Researcher: The target is a cupin domain-containing protein from Erysipelothrix, possibly just one domain of it.

Target sequence: MELKDYGKEPSIFQIADLARQNDRYRTTLWTGEHVQVTLMSIPSGGGDVGLEIHDNEDQILFIVEGTGYVEMGYEKDNLTIQQEAHEGAMVIVPVNTWHNIKNAGDTTMKLFSIYSPVKHPFNTQQETK

Starting minibinder: NEEEIKKLEAKIARKRAVIRFLIRELARLIRRRARVGRKIASGEGDADDLREYGALSRQIVRVTQNLAEAIRQLGELEAALAEAQ

Folding the sequences together gives this model.
Amino acid sequence: MELKDYGKEPSIFQIADLARQNDRYRTTLWTGEHVQVTLMSIPSGGGDVGLEIHDNEDQILFIVEGTGYVEMGYEKDNLTIQQEAHEGAMVIVPVNTWHNIKNAGDTTMKLFSIYSPVKHPFNTQQETK
Amino acid sequence: NEEEIKKLEAKIARKRAVIRFLIRELARLIRRRARVGRKIASGEGDADDLREYGALSRQIVRVTQNLAEAIRQLGELEAALAEAQ
Repeated sequence: MELKDYGKEPSIFQIADLARQNDRYRTTLWTGEHVQVTLMSIPSGGGDVGLEIHDNEDQILFIVEGTGYVEMGYEKDNLTIQQEAHEGAMVIVPVNTWHNIKNAGDTTMKLFSIYSPVKHPFNTQQETK
Repeated sequence: NEEEIKKLEAKIARKRAVIRFLIRELARLIRRRARVGRKIASGEGDADDLREYGALSRQIVRVTQNLAEAIRQLGELEAALAEAQ
């Protein structure tokens, strides 16, 4: 399936297959009026999502393939949640929560993410972090 | 059974990967803290450097704790695999 933004069209995705197919750091798959689905690939050897905080969005991430190490908390310098996450893990990041997911494995980590509300521009195709 | 063994082997592989990652992270954090510490000791540090040193110290404690727990869990998984074989 071509990896592009199918937003606002009613859609059915084999989401795990598309996340595995994606080789970009970030690809928006479906950008709607209220939610956005993205695919992410995080390289091994120090790759991560990046330590961030979202001041307007909740975010849900799902690890499709690989092993992550999740850091979350309310203070940038005190991330009280720190634990492994592997295939099948769902990571829920409420608004105003510092978070990162680091690739703890030896292969590329594949994820999909849901934002509410929309975070990135329609049809974002970001090759690298 | 073979399905249980396969699941245990997968869990062991993932736990070993996490342990390797935590060892690398611990080394990185220790090196970074040492660098900040040398800046402070030389008299060139400021309030931001002191805060960074403290944050790194807290993170080193957490990573050390997580590494110890991961090693304990690996031992349990290895024991379970041996019992299943």

Modeller: Every structure and binding outcome here comes from computation, not measurement.

Researcher: The first variant makes K11Q and Q59N in the binder. K11, on helix 1, has no stable target contact, while Q59, on helix 2, hydrogen-bonds to target E71. What happens?

Modeller: The pair is predicted to improve binding and becomes the incumbent. Q11 stays off the interface, N59 hydrogen-bonds to target Q82 instead, and binder R58 loses its salt bridge to target D77. The shorter amide may suit Q82, but neither substitution is tested alone.

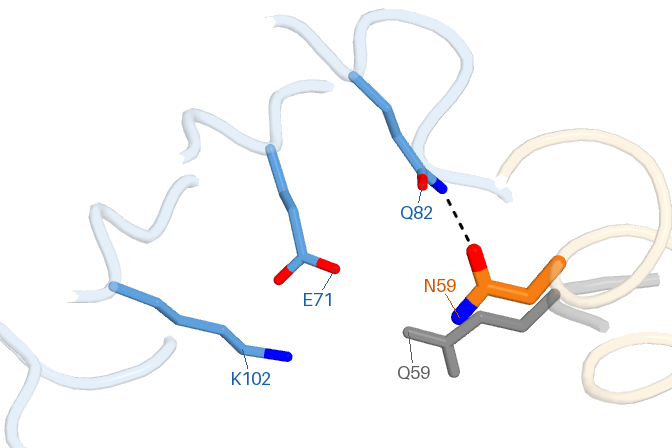
Q59N with target E71, Q82 and K102; close-ups show old side chains in gray, new ones in orange and target residues in blue. The close-ups each come from a single predicted structure, whose polar contacts are dashed; the discussion ignores those that don't recur across predictions.

Researcher: What about V63N with N66F on helix 2? V63 grazes target Y69 and Q82, and N66 hydrogen-bonds to Y69 and the Q82 backbone.

Modeller: That variant scores far below the incumbent. N63 only brushes Q82, and F66 rests against Q82 without the hydrogen bonds. Losing those is a plausible cause, though V63N may contribute.

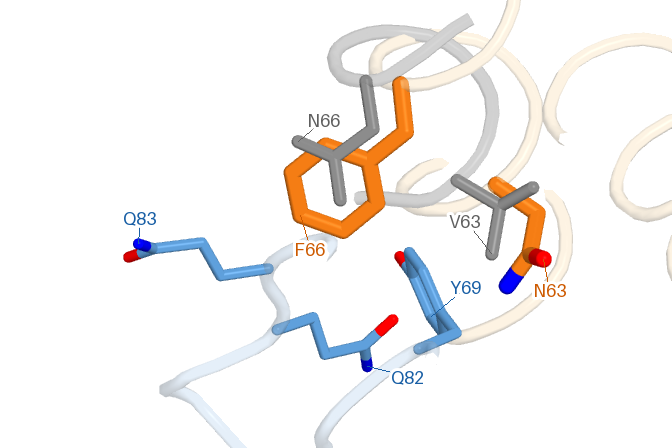
N66F and V63N with target Y69, Q82 and Q83.

Researcher: Binder V18, on helix 1, sits against target E84. How does V18H fare?

Modeller: It is predicted to diminish binding sharply, and the binder has no reliable placement. Histidine's larger, polar ring may not fit where valine meets the target's strand.

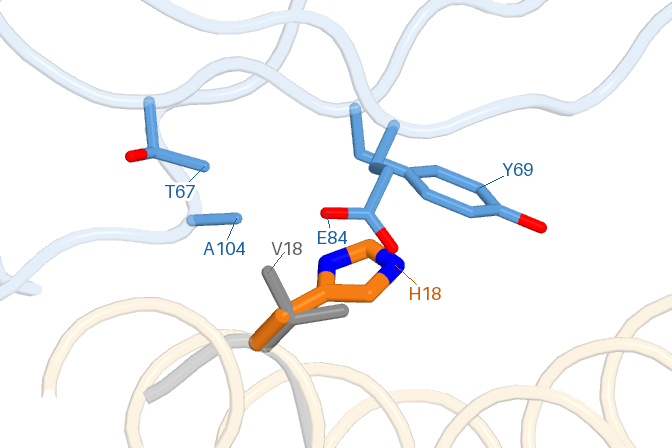
V18H overlaid on the earlier pose, with target T67, Y69, E84 and A104.

Researcher: And V18K with V63Q, replacing the valine against target E84 and the one skimming Y69 and Q82?

Modeller: I expect a much weaker binder, with no trustworthy pose. Lysine could in principle pair with E84, but compact nonpolar side chains may matter more at one or both positions.

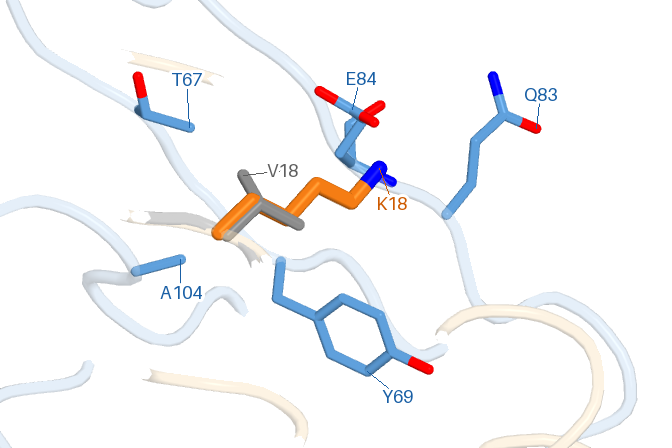
V18K overlaid on the earlier pose, with target T67, Y69, Q83, E84 and A104.

Researcher: L22A and A55S span both helices. L22 leans on target Y69, and A55 on target D77.

Modeller: Together they are computed to be highly unfavorable, and the binding geometry becomes uncertain. Alanine probably leaves the tyrosine ring less covered, although serine's effect can't be separated out.

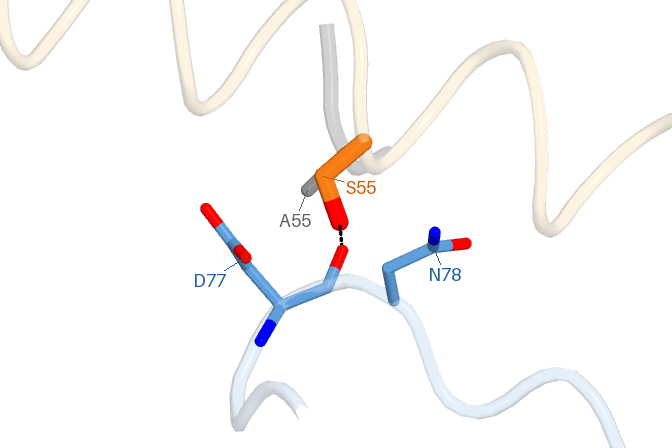
A55S with target D77 and N78.

Researcher: Binder N59 hydrogen-bonds to target Q82. What does N59E do?

Modeller: It is predicted to impair binding severely. E59 keeps a bond to Q82 but brings its negative charge near target E71, and binder N66 loses its bond to the Q82 backbone. Repulsion between the carboxylates likely unsettles this patch.

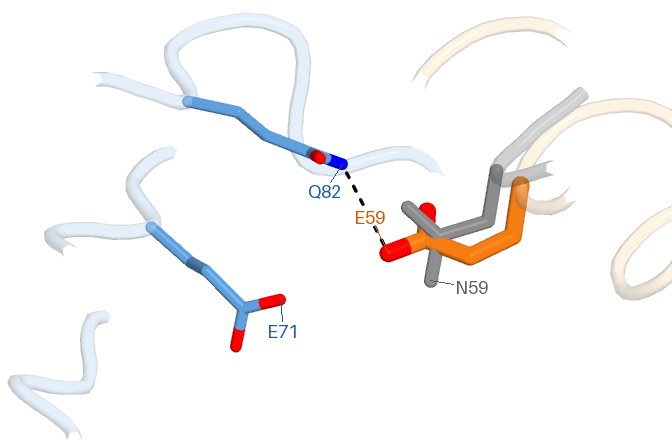
N59E with target E71 and Q82.

Researcher: F21, on helix 1, nestles against target Y69, K102 and A104. How about F21E?

Modeller: It scores far below the incumbent and has no dependable pose. Even with K102 nearby, a carboxylate seems a poor replacement for a broad ring covering tyrosine, alanine and lysine's hydrocarbon stem.

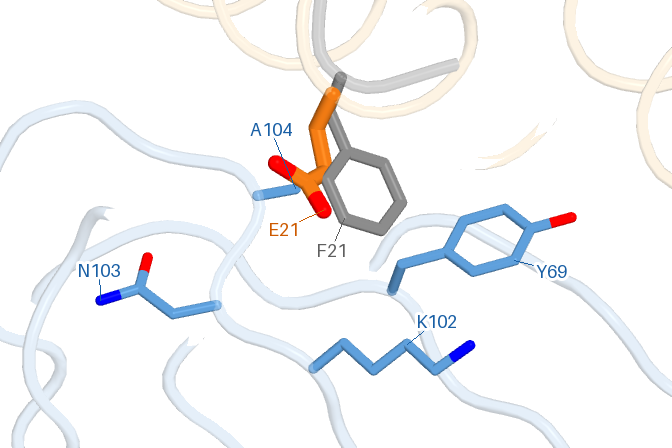
F21E overlaid on the earlier pose, with target Y69, K102, N103 and A104.

Researcher: Suppose F21L replaces that same ring, while N66L replaces the amide bonded to target Y69 and the Q82 backbone?

Modeller: A large drop in binding is predicted, with the placement unresolved. Leucine lacks both phenylalanine's flat face and asparagine's hydrogen-bonding groups, so either substitution could be responsible.

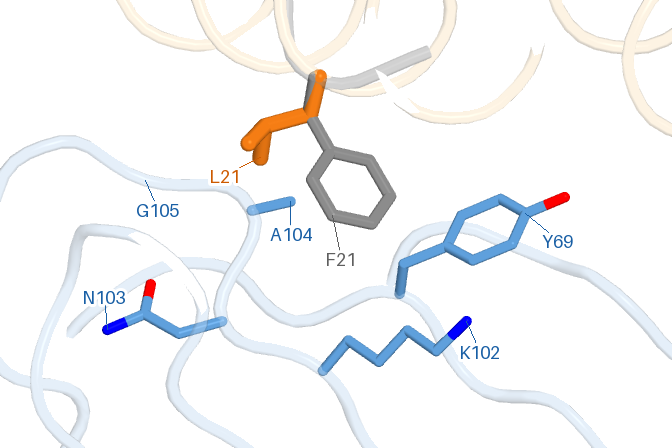
F21L overlaid on the earlier pose, with target Y69, K102, A104 and G105.

Researcher: R20, on helix 1, forms a salt bridge with target loop residue D106. What comes of R20E?

Modeller: The reversal is computed to be strongly unfavorable, leaving no convincing arrangement of the complex. It presumably turns attraction to the aspartate into repulsion.

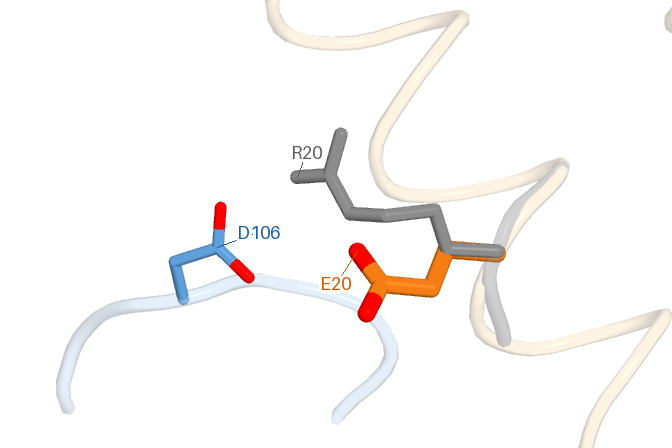
R20E overlaid on the earlier pose, with target D106.

Researcher: Take L22K with N59S. L22 lies against target Y69, and N59 bonds to target Q82.

Modeller: This is expected to be a far weaker binder, and its pose is unclear. Lysine may place a charge where nonpolar cover is needed, or serine may fall short of Q82.

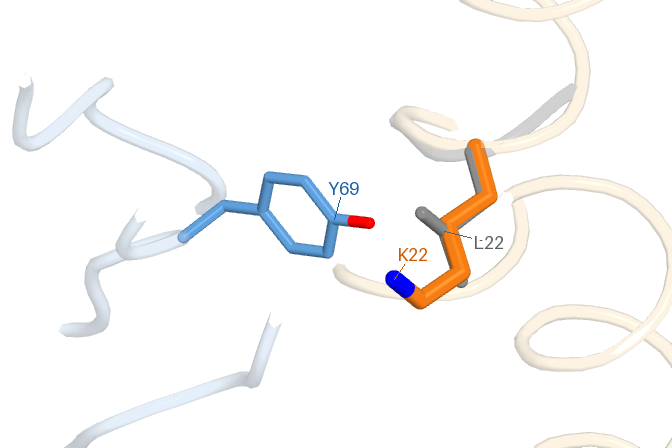
L22K overlaid on the earlier pose, with target Y69.

Researcher: What about V18I and R20Q, at the contact with target E84 and the salt bridge to target D106?

Modeller: They are predicted to diminish binding greatly, and no placement is credible. Glutamine gives up the positive charge, consistent with R20E, while isoleucine adds a little bulk. Either could explain it.

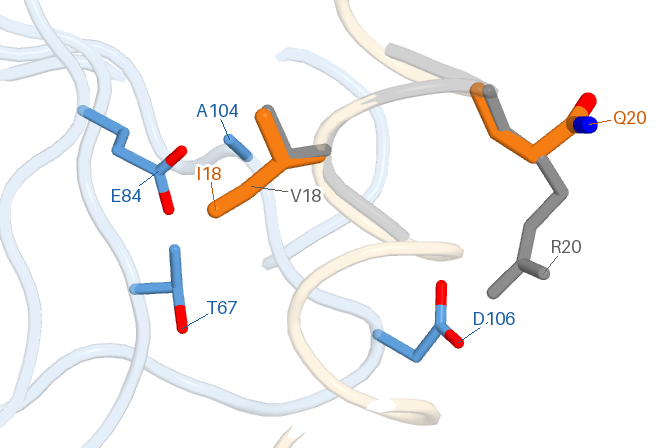
V18I and R20Q overlaid on the earlier pose, with target T67, E84, A104 and D106.

Researcher: A17, on helix 1, lightly touches target A104, G105 and D106, and N59 still bonds to target Q82. How do A17G and N59H compare?

Modeller: The variant scores below the incumbent. G17 grazes only A104, and H59 hydrogen-bonds to target E71 instead of Q82. Glycine may loosen the helix, or Q82 may be the more useful partner, as the first variant also suggests.

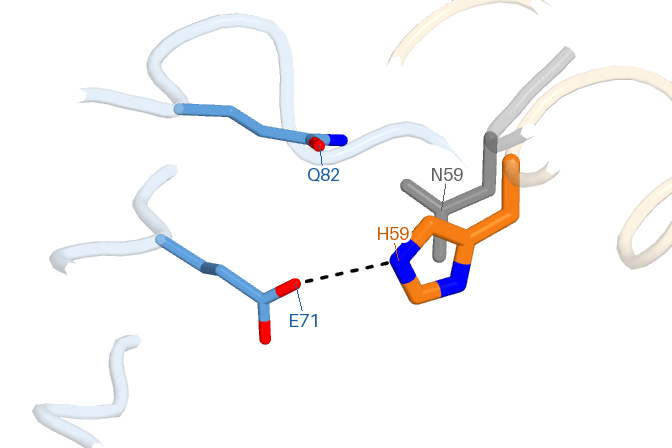
N59H with target E71 and Q82.

Researcher: R14, on helix 1, just brushes target T67 and H86. What does R14I do?

Modeller: It is predicted to boost binding, so it joins the incumbent. I14 brushes the same residues, and the contacts don't explain the gain. Perhaps a compact nonpolar side chain suits this edge better than a long, charged one.

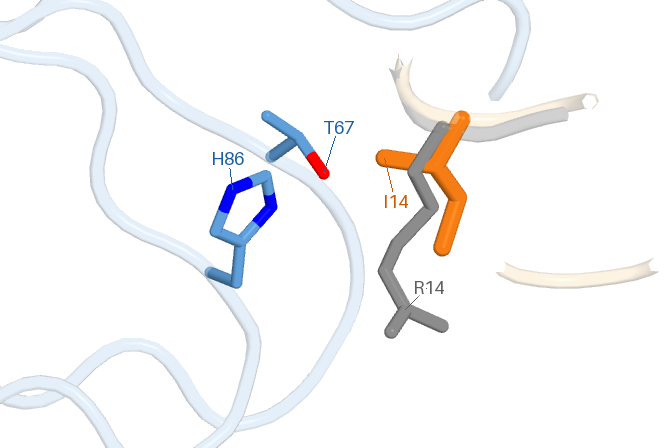
R14I with target T67 and H86.

Researcher: Consider V18H with R62Y. V18 meets target E84, while R62, on helix 2, hydrogen-bonds to target N78 and lies along T80 and Q82.

Modeller: The combination is computed to be very unfavorable, with no reliable pose. V18H alone already had that effect, so this says little about the tyrosine.

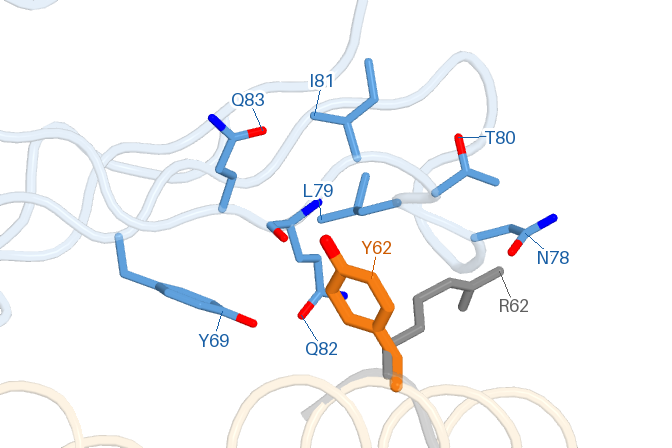
R62Y overlaid on the earlier pose, with target N78, T80 and Q82.

Researcher: And R62Y with I30K? R62 has those same contacts, and I30, on helix 1, has no lasting contact with the target.

Modeller: This one scores above the incumbent and replaces it. Y62 retains the bond to target N78 and the contact with T80 and Q82, binder R58 now rests on N78, and K30 stays off the interface. A rigid ring may cover that surface better, though I30K could contribute indirectly. It also points to V18H as the problem in the previous variant.

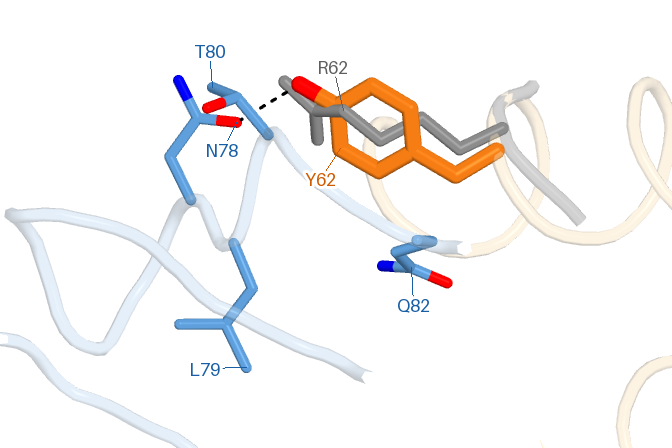
R62Y with target N78, L79, T80 and Q82.

Researcher: What of F21Y with Y62F? F21 contacts target Y69, K102 and A104, while Y62 bonds to target N78 and covers T80 and Q82.

Modeller: They are predicted to impair binding heavily, leaving the pose in doubt. An added hydroxyl may not fit at 21, or removing one at 62 may cost the N78 bond; this variant can't distinguish them.

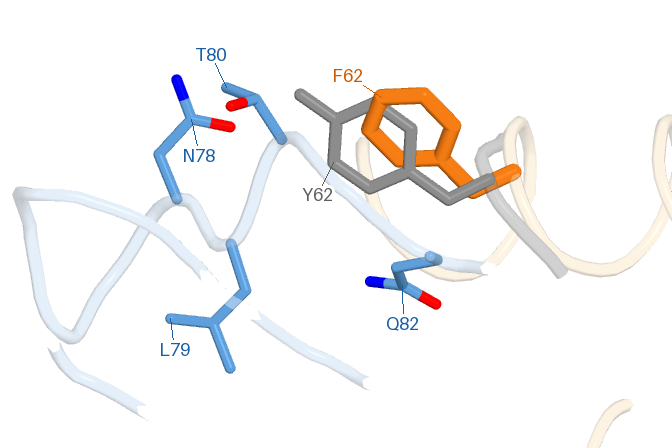
Y62F overlaid on the earlier pose, with target N78, L79, T80 and Q82.

Researcher: Which design comes out best overall?

Modeller: The one carrying K11Q, R14I, I30K, Q59N and R62Y. It is expected to be a much stronger binder than the starting design, and its interface is predicted with confidence.

Final sequence: NEEEIKKLEAQIAIKRAVIRFLIRELARLKRRRARVGRKIASGEGDADDLREYGALSRNIVYVTQNLAEAIRQLGELEAALAEAQ

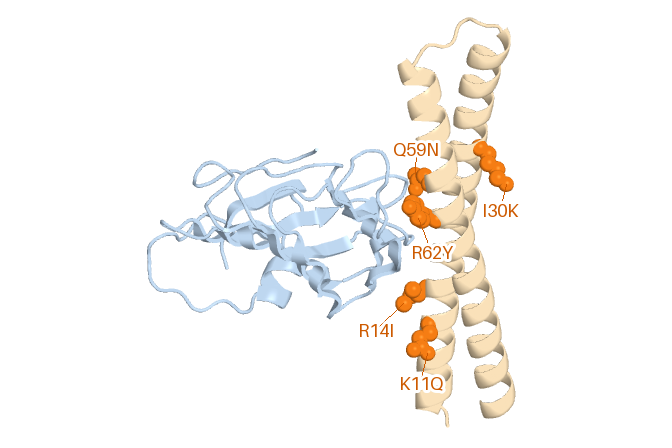
The final complex, with the target pale blue, the binder pale orange and side chains that differ from the start as orange spheres.

Researcher: What does this target want from a binder?

Modeller: On helix 1, the predictions favor nonpolar side chains against the target's strands: compact V18 against E84, aromatic F21 over Y69, K102 and A104, and L22 on Y69, with isoleucine preferred to arginine at 14. They also favor positive R20 facing target D106. Binder K15 and E25 form salt bridges with target E84 and K102, though neither is varied.

On helix 2, they favor neutral hydrogen-bonding side chains: N59 to target Q82, Y62 to target N78 while covering T80 and Q82, and N66 to target Y69 and the Q82 backbone. Binder R51, A55 and R58 meet the target's loop at D77.

They argue against histidine at 18 and glutamate at 20, 21 or 59. Less certainly, because these come only in pairs, they discourage shrinking or charging L22 and making N66 nonpolar.